# Side-chain replacements in a nanobody against a Bythopirellula TfoX N-terminal domain-containing protein

Target, the TfoX N-terminal domain-containing protein: MFGGVCFMANGNMCVGAWKGSLVVRLARKKHDETQSETHVRPMDITGKVMRGWALVESAGIKSGSVLKSWVHRAAKFAELLPAK

Starting nanobody, numbered sequentially along the chain: QVQLVESGGGLVQAGGSLRLSCGASGTSYGFIEMGWYRQASGKQRELVASISFLDIPYYADSVKGRFTISRDNAKNTVYLQMNSLKPEDTAVYYCKAEQQGDEEDIDYWGQGTQVTVSS

The predicted pose of the binder on its target:
């Protein structure tokens, strides 16, 4: 079972939801690699592509184990961010 | 280039309300996060409230239930509704906005607006 809608680490957003999709924050340098994964789309609602951030479409998170994997990846990255 | 302009500060009696606004100019793109920090005389600047590009707010414990943060994406503007104000809320309130840069995130700060709550 995954946690709530938003997962914060020291004031940094880690995981969120947007219109049925999972929003995750991952490393900027792995952006292109992440975007090549199945059901992954760019997060661009700010008006430009947010490198490192990813939308995982609902089809890509129907499995609880896949959802947990995304959450763990995002949580692992969030541990590297400085506290706010 | 990017400029943050706060407004809405002033003098108010305890128990009163104020609404702060912060508008961003100099960019056509939105922000990852916008929020409010405050600094009382002789104290360190502290986070009051922030709101993400997903409309997820965060509040310091000292203001939960009294303050409400909101934003207007179309105008790159963030608001802080401050109710049930106390003398300890007296501070300079600073708008902060975080935007994704090419190599790293960039923080922008406003010049601050004074809020004074008299007893």
């Amino acid at each position: 079972m995954f946690g709530g809608v938003c997962f914060m680490a020291n004031g940094n957003m880690c995981v969120g939801a947007w219109k049925g999709s999972l929003v995750v924050r991952l490393a900027r340098k792995k952006h292109d690699e992440t975007q090549s994964e199945t059901h992954v789309r760019p997060m661009d609602i700010t008006g430009k592509v947010m490198r490192g951030w990813a939308l995982v479409e609902s089809a890509g998170i129907k499995s609880g184990s896949v959802l947990k994997s995304w959450v763990h990846r995002a949580a692992k990255f969030a541990e590297l961010l400085p506290a706010k | 280039q990017v400029q943050l302009v706060e407004s809405g500060g002033g003098l108010v009696q305890a128990g009163g309300s104020l609404r702060l606004s912060c508008g961003a100019s100099g960019t056509s793109y939105g922000f990852i996060e916008m929020g409010w920090y405050r600094q009382a005389s002789g104290k360190q600047r502290e986070l009051v409230a922030s709101i993400s590009f997903l409309d997820i707010p965060y509040y310091a414990d000292s203001v939960k239930g009294r303050f409400t943060i909101s934003r207007d994406n179309a105008k790159n503007t963030v608001y802080l509704q401050m109710n049930s104000l106390k003398p300890e809320d007296t501070a300079v309130y600073y708008c902060k906005a975080e935007q994704q840069g090419d190599e790293e995130d960039i923080d922008y700060w406003g010049q601050g607006t004074q809020v004074t709550v008299s007893s």

All structures, and all gains, losses and neutral effects, were computed rather than measured.

Round 1. The variant with Y29→F in CDR1 and E98→D in CDR3 showed poorer predicted binding. F29 lay against target loop residues G47 and K48 as tyrosine had, and the shorter D98 kept the salt bridge to target K84. However, binder Q100 and D102 lost backbone hydrogen bonds with target K48 and R28, respectively, which may have outweighed a new contact between binder L54 and target G16. The starting design remained the parent sequence.

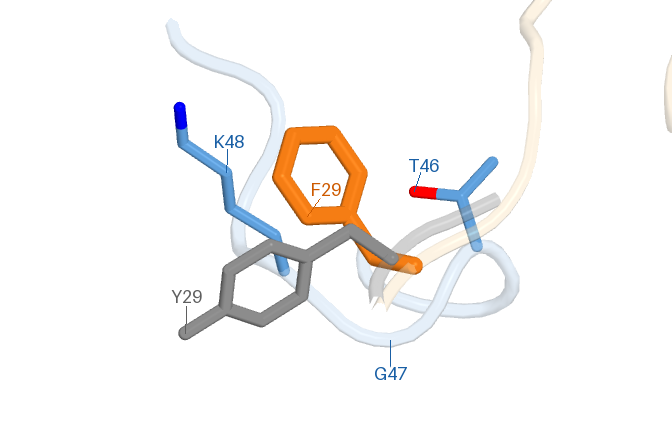
Y29→F beside target T46, G47 and K48, with the old side chain gray, the new one orange and target residues blue. Here and below, any dashes link polar atoms that lie close in one sampled model; the description keeps to bonds found in a majority of the models.

Round 2. The interaction between the target and the variant with E98→Y and Q100→D, both in CDR3, was predicted to suffer. D100 kept the glutamine's contacts with target K48, M50 and R51 and added a salt bridge to R28, on a target helix. Y98 gave up the salt bridge to target K84 and only grazed that residue and R25. The new charge pair apparently did not make up for the old one, and neither replacement was kept.

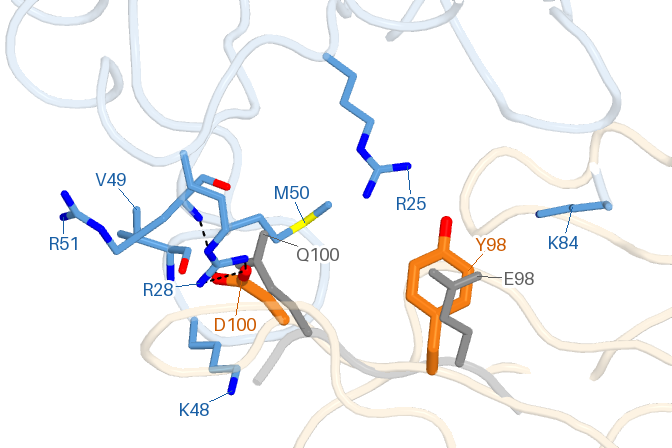
Q100→D and E98→Y with target R25, R28, K48 to R51 and K84.

Round 3. In comparison to the parent sequence, the binder carrying G30→I and I32→K in CDR1 showed a predicted gain in affinity. I30 preserved the backbone-to-backbone hydrogen bond with target T46 and added side-chain packing there, which glycine could not supply. K32 still leaned on target M50 and W53, presumably through its hydrocarbon stem, although its charge came near target R25 and R28. Binder Q100 gained a hydrogen bond to target W53, while binder D102 lost its bond to target R28. The added packing may have outweighed the repulsion, and this variant became the parent sequence.

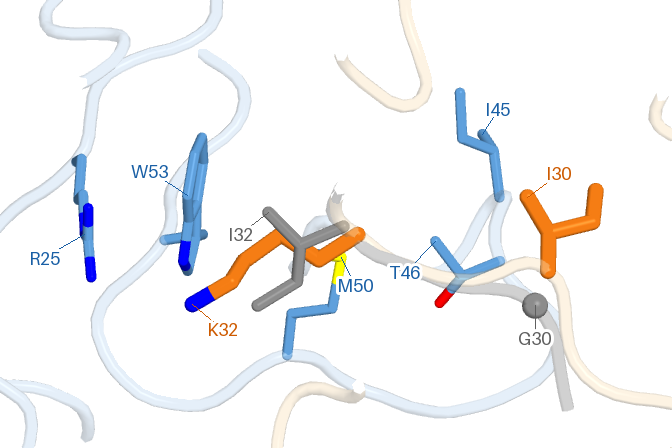
I32→K and G30→I with target R25, I45, T46, M50 and W53.

Round 4. Grafting Y29→F and K32→N onto CDR1 of the parent sequence loosened its predicted grip. F29 again kept the contacts with target G47 and K48. N32 removed the like-charge clash but touched only target M50, no longer W53, and binder I56 lost contact with target M13. Reaching the tryptophan may have mattered more than relieving repulsion, although F29 had now appeared in two weaker variants and could share the blame. The pair was discarded.

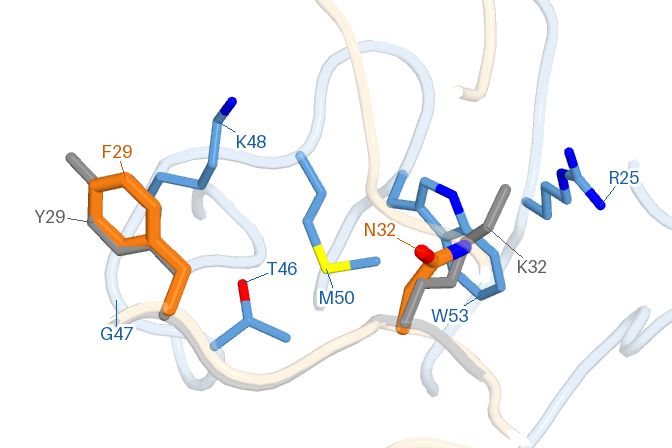
Y29→F and K32→N with target R25, T46 to K48, M50 and W53.

Round 5. With the parent sequence as the baseline, I30→P and E33→N in CDR1 sharply lowered predicted affinity and were rejected. No reliable complex emerged, so the explanation rested on the old contacts. Proline has no backbone NH and restricts the chain, which could have upset the hydrogen bond between binder position 30 and target T46. Neutral asparagine could not reproduce the salt bridge from binder E33 to target K84.

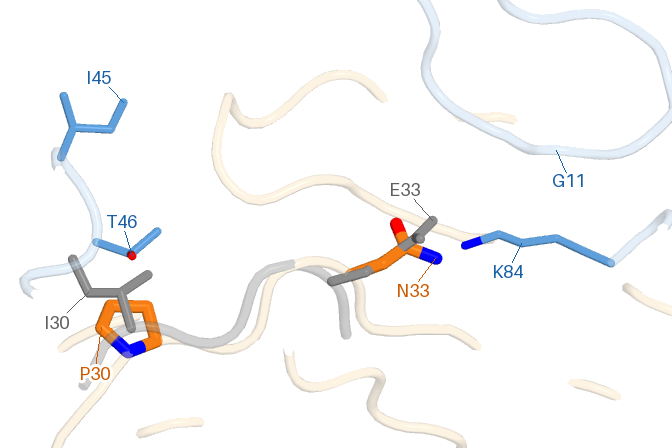
I30→P and E33→N with target G11, I45, T46 and K84.

Round 6. The variant with Q100→W and D105→Y in CDR3 showed far poorer predicted binding, and its placement was uncertain. Q100 had touched target M50 and hydrogen-bonded with K48, R51 and W53, while D105 had formed salt bridges with target R25 and R28. Two bulky rings probably suited this polar, positively charged region badly. The parent sequence stood.

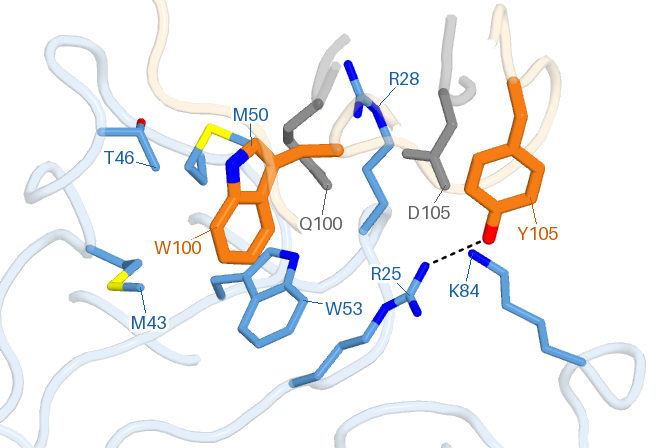
Q100→W and D105→Y with target residues including R25, R28, M50 and W53.

Round 7. The interaction between the target and the variant with K32→F in CDR1 and S52→F in CDR2 was predicted to suffer severely. K32 had rested on target M50 and W53, and S52 had just brushed target strand residue M13. Although these neighbors were hydrophobic, there may have been too little room for one or both rings. No dependable model was available to check this, and both replacements were dropped.

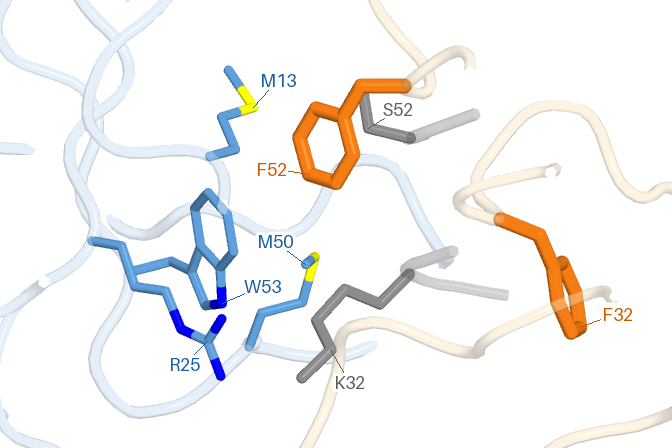
K32→F and S52→F with target M13, R25, M50 and W53.

Round 8. In comparison to the parent sequence, the binder carrying F53→W in CDR2 and G101→T in CDR3 showed a large predicted loss of affinity and was set aside. Binder F53 had nestled among target M13, M43, I45, T46, M50 and W53, and binder G101 had made a backbone hydrogen bond with target R28. The larger indole could have overfilled the mostly hydrophobic pocket, but the variant had no trustworthy pose, and this round could not separate the two effects.

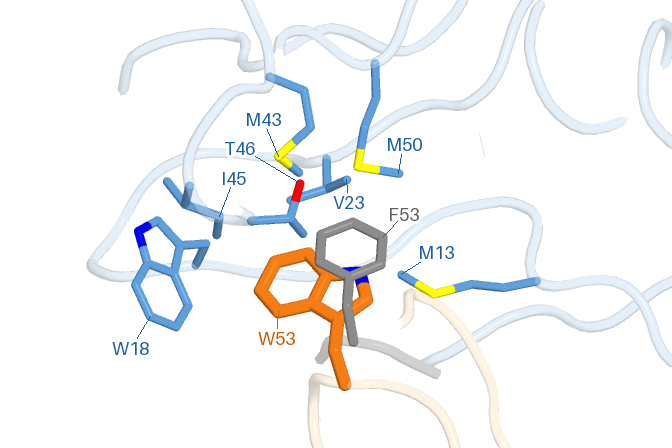
F53→W among target M13, W18, V23, M43, I45, T46 and M50.

Round 9. Grafting L54→F in CDR2 and D102→E in CDR3 onto the parent sequence greatly loosened its predicted grip, leaving the binding mode unresolved. L54 had fitted against target strand residues M13, W18 and V23, where a rigid ring may have been too large. D102 had lain against target R51, and glutamate kept the charge but placed it farther out. Neither was retained.

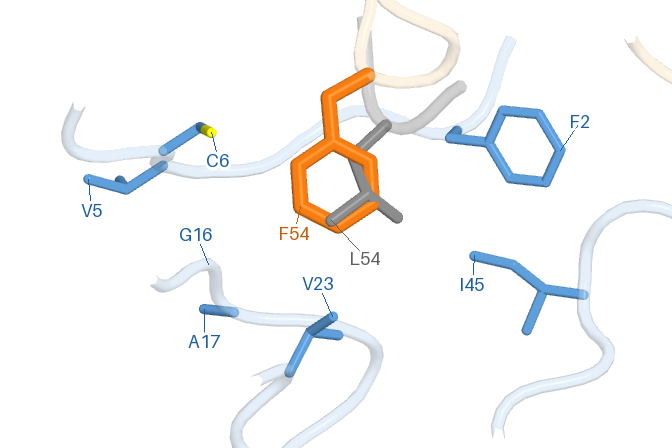
L54→F with target residues including C6, G16, A17 and V23.

Round 10. With the parent sequence as the baseline, S52→G and Y58→Q in CDR2 left predicted affinity about level. G52 lost the serine's faint contact with target M13. Q58 gave up the tyrosine's packing on target M8 but stayed against G11 and hydrogen-bonded to its backbone. That bond may have helped offset other losses, including the salt bridge from binder E33 to target K84 and the contact of binder L54 with target V23. The parent sequence was kept.

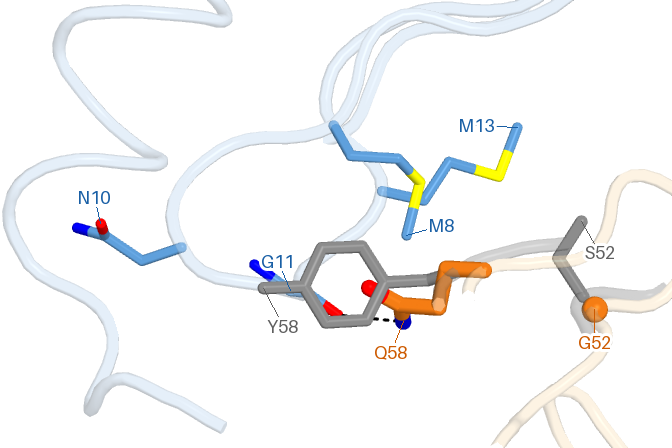
Y58→Q and S52→G with target M8, N10, G11 and M13.

Round 11. The variant with L54→Y in CDR2 and E104→D in CDR3 showed much poorer predicted binding, could not be placed reliably and was dropped. E104 had only skimmed target R28, whereas L54 had packed against target M13, W18 and V23. Suspicion therefore fell on the tyrosine. Together with round 9, this suggested that the patch accommodated leucine better than an aromatic ring, though neither ring was tested alone.

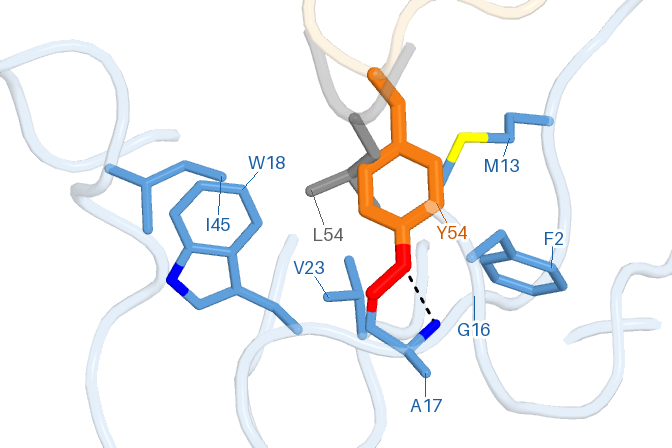
L54→Y with target residues including M13, G16, W18 and V23.

Round 12. The interaction between the target and the variant with Y29→W in CDR1 and Y58→M in CDR2 was predicted to be essentially unaffected. W29 still covered target G47 and K48, and M58 still met target M8 and G11. Elsewhere, binder Q100 gained packing on target W53, while binder L47 and I56 lost contact with target K84 and M13, respectively. Both replaced positions seemed to tolerate another large side chain, but the parent sequence stayed.

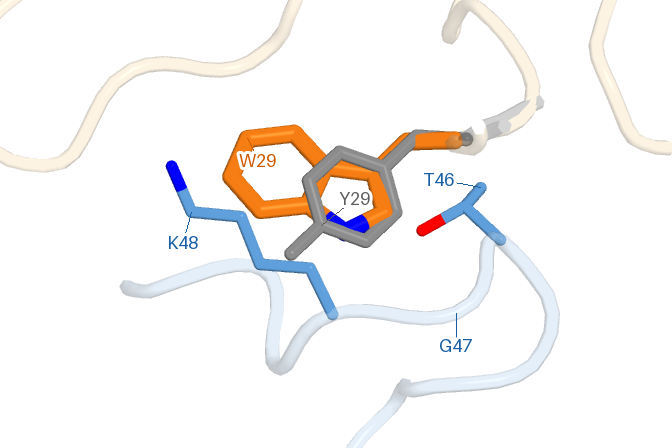
Y29→W beside target T46, G47 and K48.

Round 13. In comparison to the parent sequence, the binder carrying Y29→G in CDR1 and F53→H in CDR2 showed a steep predicted loss of affinity. Glycine removed the ring that had covered target G47 and K48. Histidine offered a smaller, more polar ring to the pocket around target M13, M43, I45 and M50. Either could have cost hydrophobic contact, but no credible pose showed which. The pair was abandoned.

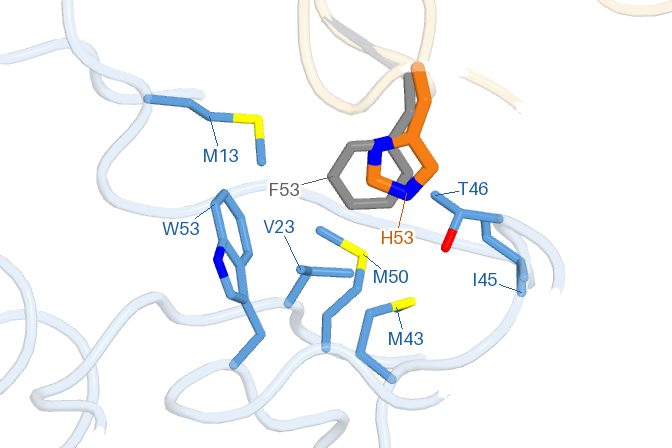
F53→H, laid onto the parent's pose, with target residues including M13, M43, I45, M50 and W53.

Round 14. Grafting E98→K and D102→S onto CDR3 of the parent sequence loosened its predicted grip considerably. E98 had lightly touched target K84, and K98 made no lasting contact. D102 had packed against target R51, whereas S102 merely brushed R51 and R28. Binder Q100 lost its hydrogen bond to target W53, although binder S50 gained one to target K84. Removing two acids and adding a base probably suited this positive surface poorly, and neither replacement advanced.

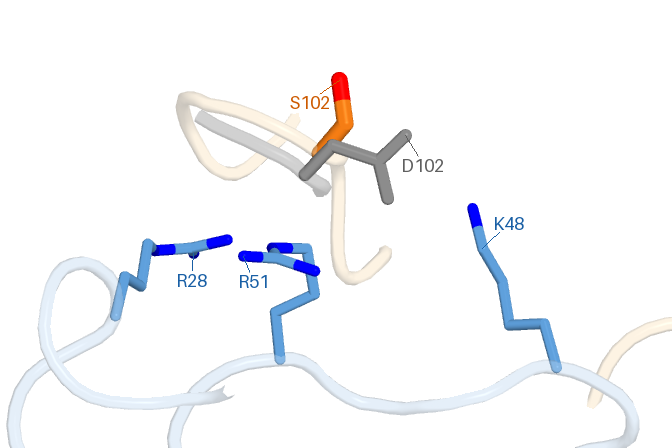
D102→S with target R28, K48 and R51.

Round 15. With the parent sequence as the baseline, S52→N in CDR2 together with Q100→S and G101→T in CDR3 raised predicted affinity. N52 lightly touched target C6 as well as M13. S100 lost the glutamine's hydrogen bonds but stayed against target M50, and T101 kept the backbone bond with target R28 while adding packing on K48. Binder D102 gained backbone hydrogen bonds with target R28, V49 and R51, and binder K32 no longer sat near the charge of target R28. The smaller residue at binder position 100 may have let CDR3 settle more favorably, though no replacement was isolated. All three entered the parent sequence, and the tolerance of T101 here pointed to F53→W as the likelier problem in round 8.

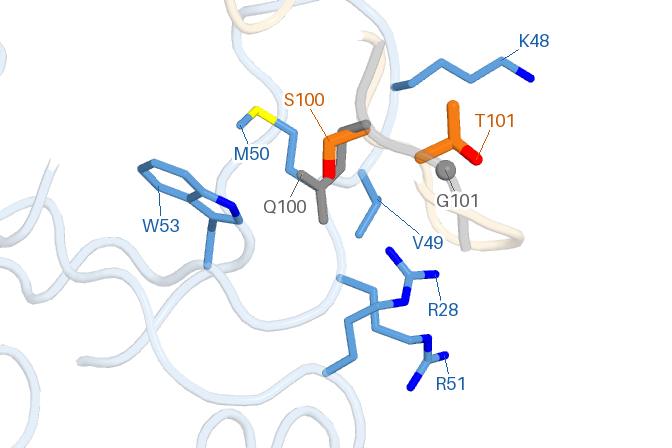
Q100→S and G101→T with target R28, K48 to R51 and W53.

Round 16. The variant with D55→N and I56→S in CDR2 showed better predicted binding. D55 had made no consistent contact, and N55 just reached target M1. I56 had packed on target G4, V5 and C6, of which S56 kept only C6. These contacts did not explain the gain. The variant became the parent sequence.

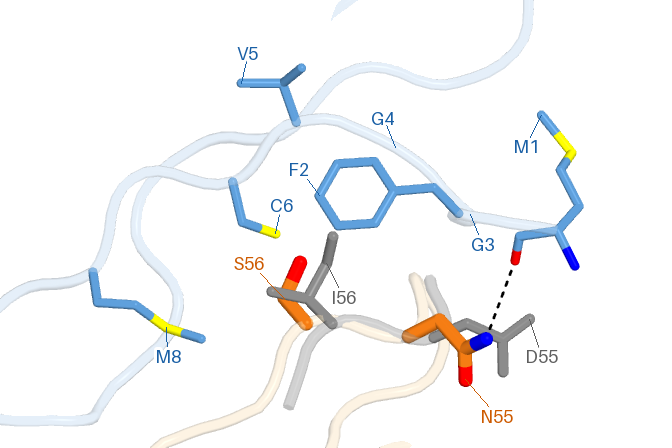
I56→S and D55→N with target M1 to C6 and M8.

Round 17. The interaction between the target and the variant with E33→L in CDR1 and D105→N in CDR3 was predicted to suffer badly, with no convincing complex. E33 had formed a salt bridge with target K84, and D105 with target R28. Neutral side chains could form neither, a plausible cause that agreed with rounds 5 and 6. Both replacements were rejected.

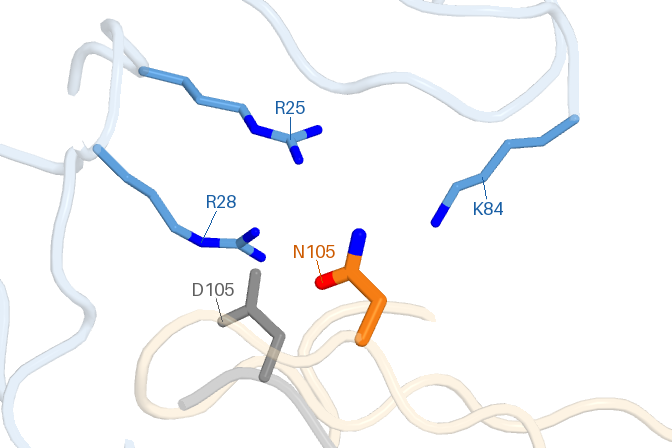
D105→N with target R25, R28 and K84.

The best design overall came from round 16 and combined G30→I, I32→K, S52→N, D55→N, I56→S, Q100→S and G101→T. It had a confidently modelled interface and was predicted to bind far better than the starting nanobody.

Final sequence: QVQLVESGGGLVQAGGSLRLSCGASGTSYIFKEMGWYRQASGKQRELVASINFLNSPYYADSVKGRFTISRDNAKNTVYLQMNSLKPEDTAVYYCKAEQSTDEEDIDYWGQGTQVTVSS

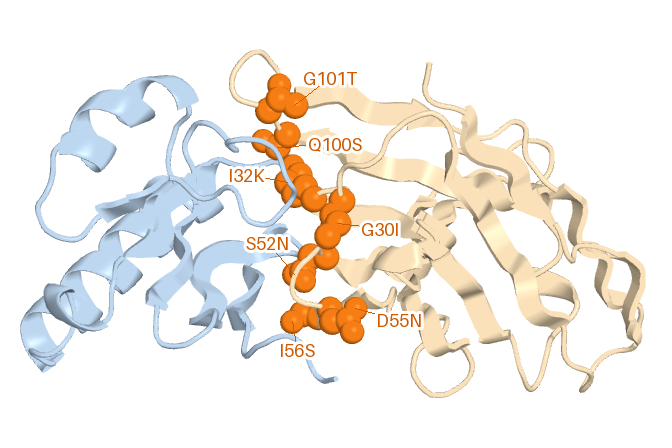
The whole final complex, with the target pale blue, the binder pale orange and side chains that differ from the start as orange spheres.

For this target, the predictions favored a closely fitted hydrophobic center bordered by acidic residues, although every position was tested in combination with others. At the center, binder F53 filled the pocket formed by target M13, M43, I45, T46, M50 and W53, and binder L54 covered the strands around target W18 and V23. In CDR1, the favored features were a large ring at position 29 against target G47 and K48, isoleucine at 30 with its backbone bonded to target T46, and a side chain at 32 long enough to reach target M50 and W53.

Around that center, the predictions favored binder E33 and E98 facing target K84, binder D102 facing target R51, and binder D105 facing target R28. Compact polar residues at binder positions 52, 56, 100 and 101 accompanied the gains, as did backbone hydrogen bonds from CDR3 to target R28, V49 and R51. Binder position 58 appeared permissive. The models argued against combinations that removed those acids, put proline at binder position 30 or glycine at 29, swapped binder F53 for tryptophan or histidine, or introduced aromatic rings at binder positions 32, 52, 54 or 100.